# Mutating a nanobody against a surface-adhesin protein E-like domain

The target is a surface-adhesin protein E-like domain-containing protein from unclassified Thiobacillus.

Target sequence: MVNRLGFASLIAMSLYAITSQASEWKSIGTDDKGNIWAVDRASIVAEGNIVRSWTRIDFKEQQPYPPNGELIKHVLSVNVVNCDKHQIGVKASRLLRVDGSVITAHEDTDSNIQWQTVAPDTVVEKTMSYVCANAKKQK

Starting nanobody, numbered sequentially: QVQLVESGGGLVQAGGSLRLSCAASGFTLFMSFIYWYRQAPGKEREWVAAIISIAGSTEYADSVKGRFTISRDNAKNTVYLQMNSLKPEDTAVYYCYVSLYGDYWGQGTQVTVSA

All structures and binding changes here are computed predictions, not measurements.

## S32N, I54D and Y101R

Binder S32 has no steady contact, I54 meets target V75, S77, V90 and S93, and Y101 meets target K33, W37 and V124. How would these mutations change engagement?

Prediction: They strengthen modelled engagement, and this mutant becomes the template for further mutations. N32 still lacks a steady partner, D54 keeps only target V90, and R101 only target W37. The gain may arise nearby, where binder F33 and I52 reach target V75 and L95, and S53 hydrogen-bonds to target S93.

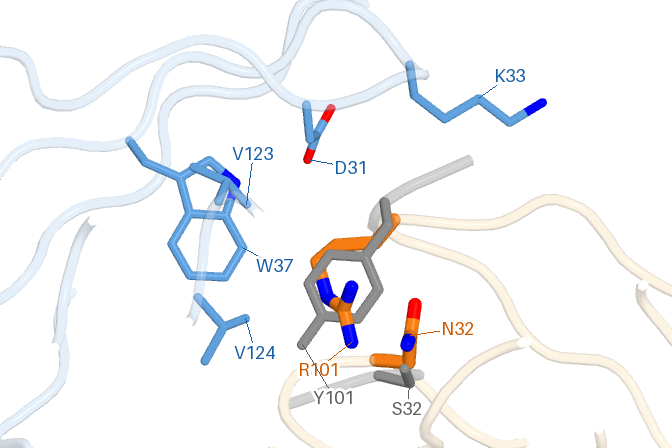
Y101R and S32N (old side chains gray, new orange) near target K33, W37 and V124 (blue). These views use one predicted model apiece and draw its polar contacts as dashes; a bond that most other predictions lack is treated as absent in the text.

## F33Y, A55S and S99A

Binder F33 nestles among target F59, I72, V75 and L95, while A55 meets target A92 and S99 grazes target Q63. Should these mutations enter affinity maturation?

Prediction: No; they seem to undermine predicted binding badly. The pose shifts, Y33 retains only target L95, S55 makes a backbone hydrogen bond with target D108, and A99 stays marginal. The hydrophobic patch may accommodate tyrosine's hydroxyl poorly.

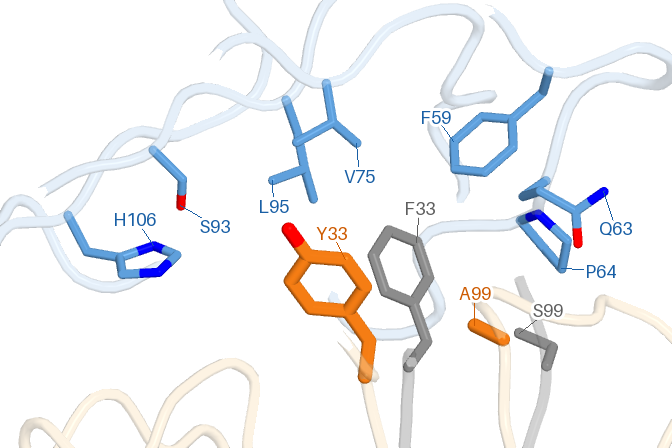
F33Y and S99A near target F59, Q63, V75 and L95.

## F30H and S99Y

Binder F30 covers target I88, G89, V90, Q116 and V124, and S99 skims target Q63. Would this mutant be a stronger or weaker binder?

Prediction: Much weaker, as modelled. The binder moves, with Y99 against target P64 and H30 only brushing target K33, T122 and V124. Histidine is probably too polar to replace phenylalanine here.

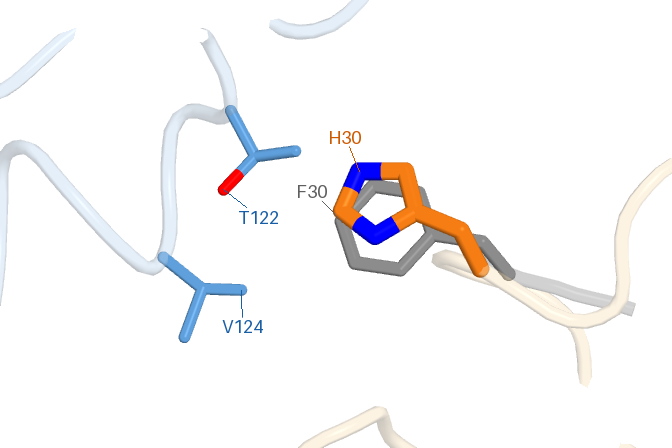
F30H near target T122 and V124, with the old binder overlaid on the new pose.

## M31L and F33E

Binder M31 rests on target W37 and V90, and F33 on the patch around target V75. What would these mutations do to engagement?

Prediction: They sharply weaken computed engagement. No reliable pose emerges, though burying glutamate's charge among hydrophobic residues is a plausible cost.

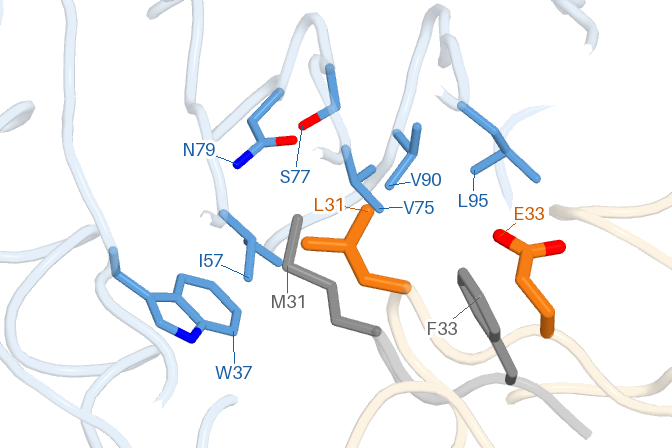
M31L and F33E near target W37, V75 and V90.

## F30N, L100F and R101Y

Binder F30 covers the patch around target I88, L100 contacts target N35 and F59, and R101 leans on target W37. Do these mutations belong in affinity maturation?

Prediction: No; expected binding falls steeply. N30 hydrogen-bonds with target I88 and Q116, F100 meets target W37, I57 and F59, and Y101 meets target W37 and V123. The added rings apparently cannot repay the loss of F30's hydrophobic packing.

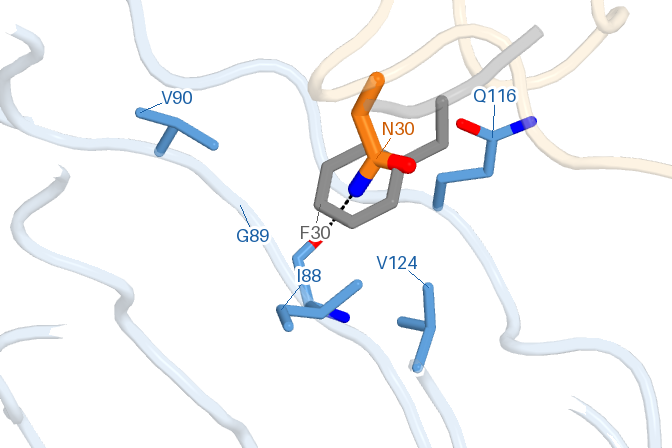
F30N near target I88, V90 and Q116.

## T28Y, D54E and S99G

Binder T28 and S99 graze target Q116 and Q63 respectively, and D54 touches target V90. Would you call this mutant stronger or weaker?

Prediction: Far weaker, by computation. Y28 reaches target A119, E54 and G99 keep the same partners, and binder R101 loses target W37. These modest changes do not explain so large a drop.

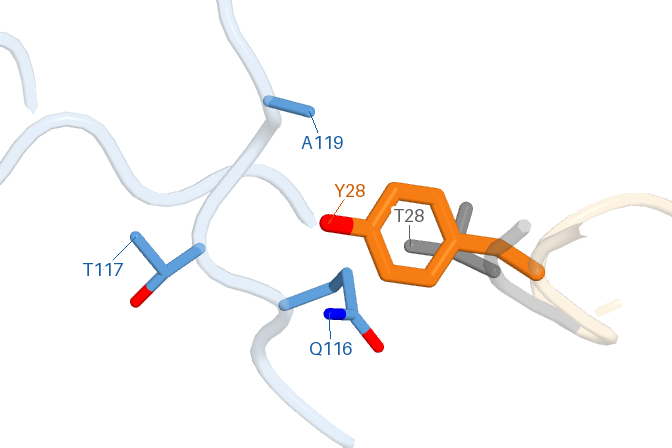
T28Y near target Q116, T117 and A119.

## F30Y, Y35M and S53K

Binder F30 lies over target I88 and V90, Y35 against target P66, and S53 hydrogen-bonds to target S93. How would engagement respond?

Prediction: Modelled engagement weakens greatly. The binder cannot be placed reliably, perhaps because two aromatic contacts and a small polar one are disturbed together.

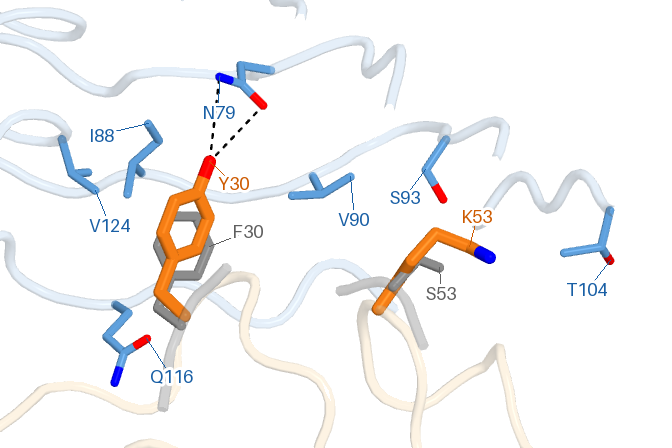
F30Y and S53K near target I88, V90 and S93.

## F33D, I52L and R101K

Binder F33 occupies the patch around target V75, I52 touches target Y65 and L95, and R101 meets target W37. Should affinity maturation include these mutations?

Prediction: No; predicted binding suffers severely. The pose is uncertain, but as with F33E, an acid probably suits the hydrophobic patch poorly.

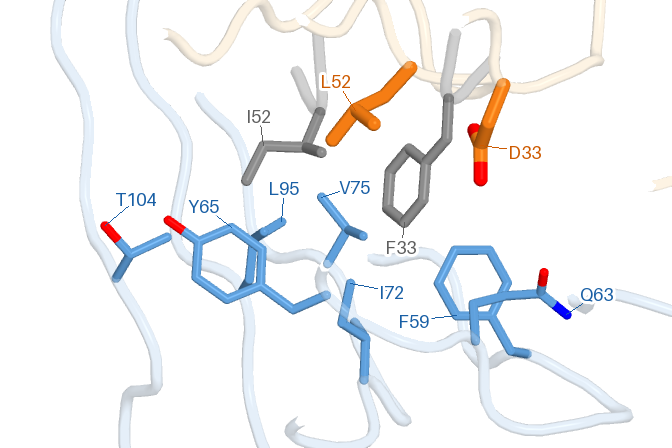
F33D and I52L near target Y65, V75 and L95.

## G56R and E59D

Binder G56 skims target D108, while E59 hydrogen-bonds to target Y65 and lies against it and P67. Is this mutant stronger or weaker?

Prediction: Weaker, as computed. R56 forms a salt bridge with target D108, but binder D54 now sits near that same acid, and the shorter D59 keeps only target P67. Repulsion and the lost hydrogen bond may outweigh the bridge.

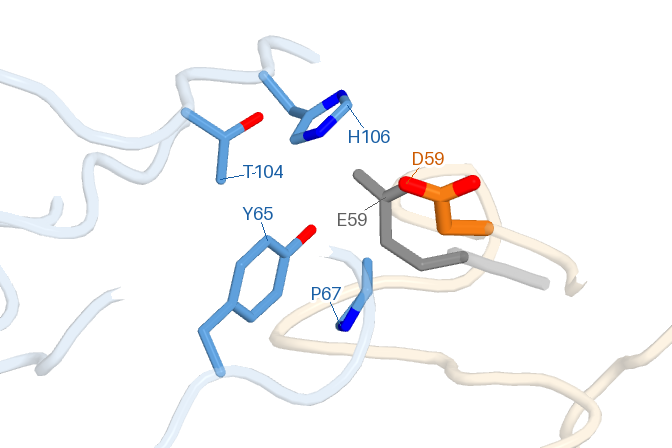
E59D near target Y65 and P67.

## D54E, G56S and L100H

Binder D54 touches target V90, G56 grazes target D108, and L100 contacts target N35 and F59. How would these mutations affect engagement?

Prediction: They weaken expected engagement. In a shifted pose, E54 meets target I57, S56 hydrogen-bonds to target D108, and H100 meets target K33. Losing binder S53's bond to target S93 may contribute.

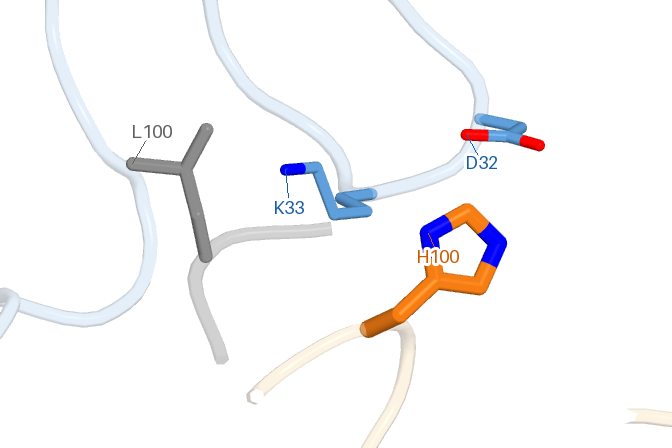
L100H near target D32 and K33, with the old binder overlaid on the new pose.

## S57R, E59V and R101K

Binder S57 and E59 hydrogen-bond to target H106 and Y65 respectively, and R101 rests on target W37. Should these mutations go into affinity maturation?

Prediction: No; they seem to reduce modelled binding. The pose changes, with R57 contacting target T104 and H106, V59 keeping only target P67, and K101 lacking a steady partner. Losing target Y65 may again matter, as may binder F30 slipping off target V90.

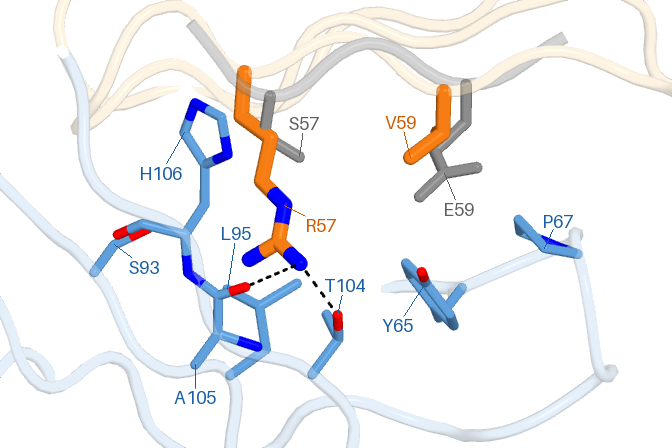
S57R and E59V near target Y65, P67, T104 and H106.

## M31Y and F33T

Binder M31 sits against target W37 and V90, and F33 against the patch around target V75. Would the result bind more strongly or more weakly?

Prediction: Far more weakly, as modelled. The binder shifts, Y31 meets target D31, D32 and T122, and T33 merely brushes target Q63. Binder F30 also leaves target I88 and V90, suggesting that the altered side-chain sizes disrupt the whole loop's fit.

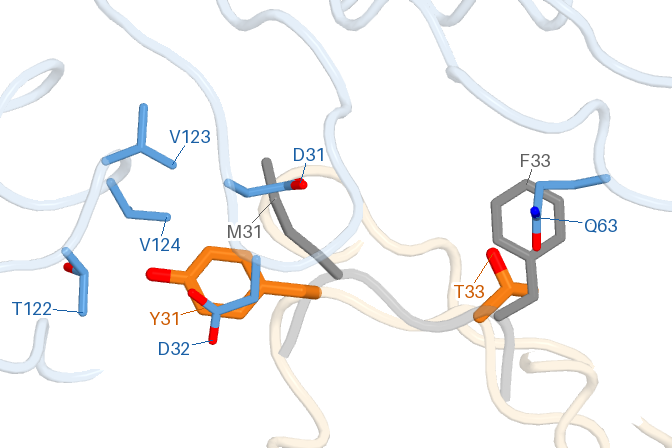
M31Y and F33T near target D31, D32, Q63 and T122, with the old binder overlaid on the new pose.

## Y35L and R101K

Binder Y35 leans on target P66, and R101 on target W37. How would this pair change engagement?

Prediction: Computed engagement weakens markedly, leaving no dependable pose. Aromatic rings often stack well on proline, which leucine may fail to mimic.

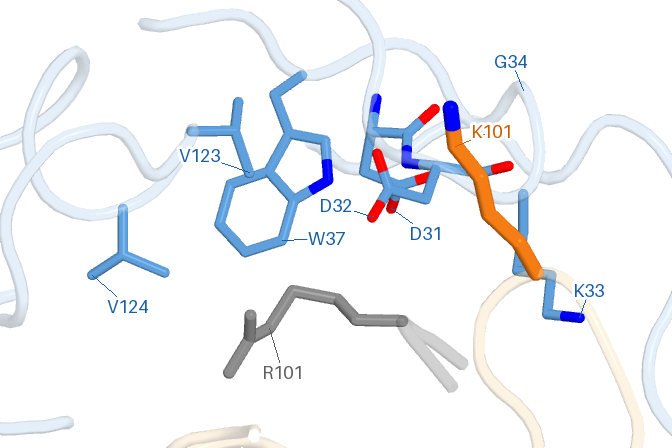
R101K near target K33 and W37, with the mutant overlaid on the template's pose.

## F33Y and I52L

Binder F33 contacts target F59, I72, V75 and L95, and I52 spans target Y65 and L95. Is this pair worth taking into affinity maturation?

Prediction: No; predicted binding declines. Y33 takes over target Y65 and L95, while L52 only grazes target S93. The likely cost is the ring leaving most of its hydrophobic patch.

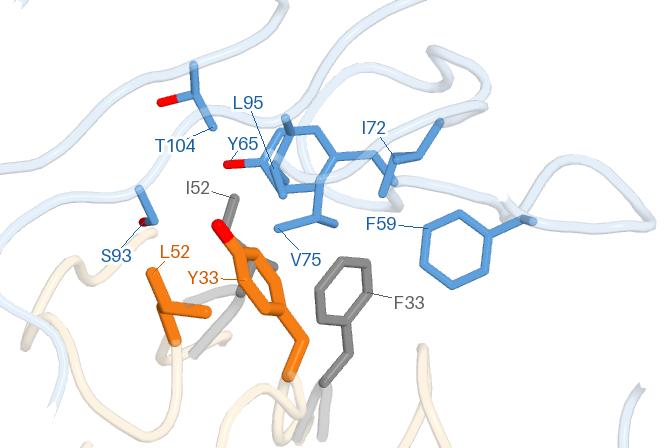
F33Y and I52L near target Y65, S93 and L95.

## I34M and S57I

Binder I34 has no steady target contact, while S57 touches and hydrogen-bonds to target H106. Would this mutant be stronger or weaker?

Prediction: Stronger, as modelled, and it becomes the template. M34 makes no steady contact, but binder I57 spreads across target L95, T104, A105 and H106, and A55 gains a backbone hydrogen bond with target H106. Broader nonpolar packing probably helps, although an indirect effect of M34 remains possible.

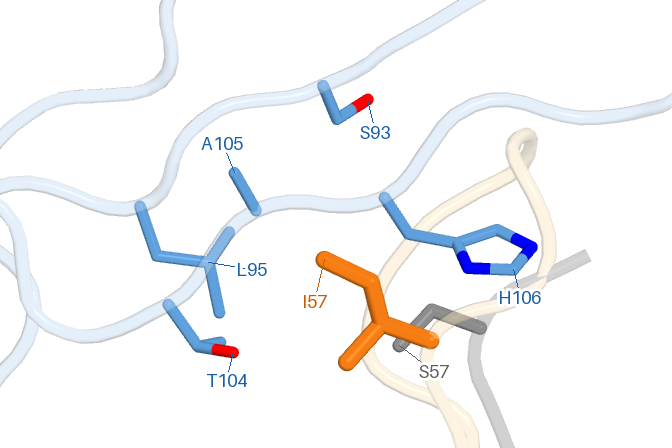
S57I near target L95, T104, A105 and H106.

## M31T, I52V and E59Y

Binder M31 now touches target W37 and I57, I52 meets target Y65 and L95, and E59 holds target Y65 and P67. How would these mutations alter engagement?

Prediction: They greatly weaken expected engagement. In a displaced pose, T31 contacts target D31 and W37, V52 skims target F59, and Y59 meets target Y65 and L95. Shorter side chains at 31 and 52 may loosen the fit, and binder F30 leaves its patch.

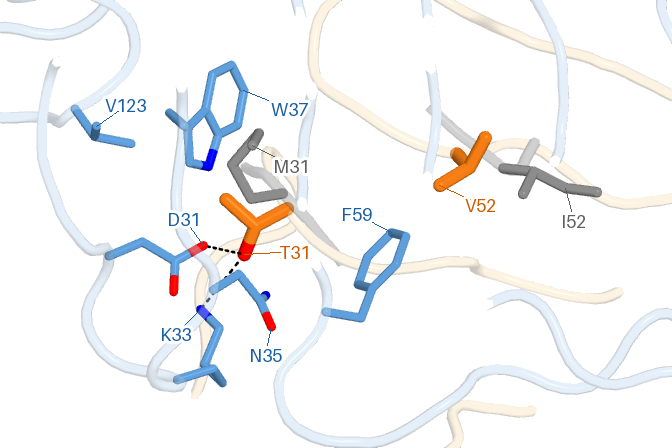
M31T and I52V near target D31, W37 and F59, with the old binder overlaid on the new pose.

## N32Y and F33W

Binder N32 now hydrogen-bonds to target K33, and F33 fits among target F59, Q63, I72 and V75. Should these mutations join affinity maturation?

Prediction: No; computed binding drops heavily. Two larger rings may crowd the interface, but there is no trustworthy pose to confirm it.

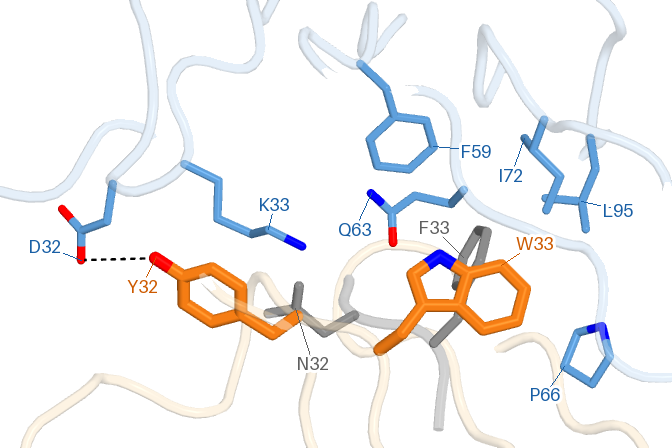
N32Y and F33W near target K33, F59 and I72.

## What this target wants from a binder

The best design carries S32N, I34M, I54D, S57I and Y101R, and is predicted to bind far better than the starting nanobody.

Final sequence: QVQLVESGGGLVQAGGSLRLSCAASGFTLFMNFMYWYRQAPGKEREWVAAIISDAGITEYADSVKGRFTISRDNAKNTVYLQMNSLKPEDTAVYYCYVSLRGDYWGQGTQVTVSA

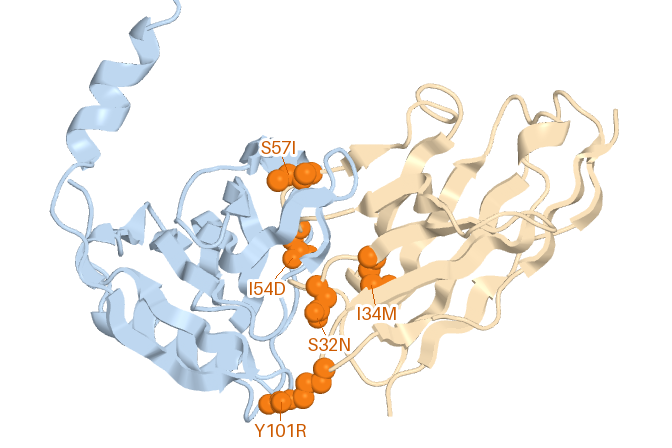
The final complex, with the target pale blue, the binder pale orange and side chains that differ from the start as orange spheres.

The predictions favor a hydrophobic core: binder F30 on target I88 and V90, M31 on target W37, and F33 among target F59, I72 and V75. They also favor aromatic Y35 and W47 against target P66, and isoleucines at binder 52 and 57 around target L95. Polar partners complete the fit, with binder S53 hydrogen-bonding to target S93 and E59 to target Y65.

They argue against polar or charged replacements at binder 30 and 33, larger rings there, and replacing M31, Y35, I52 or E59. Because every mutant combines mutations, each position's preference remains an inference.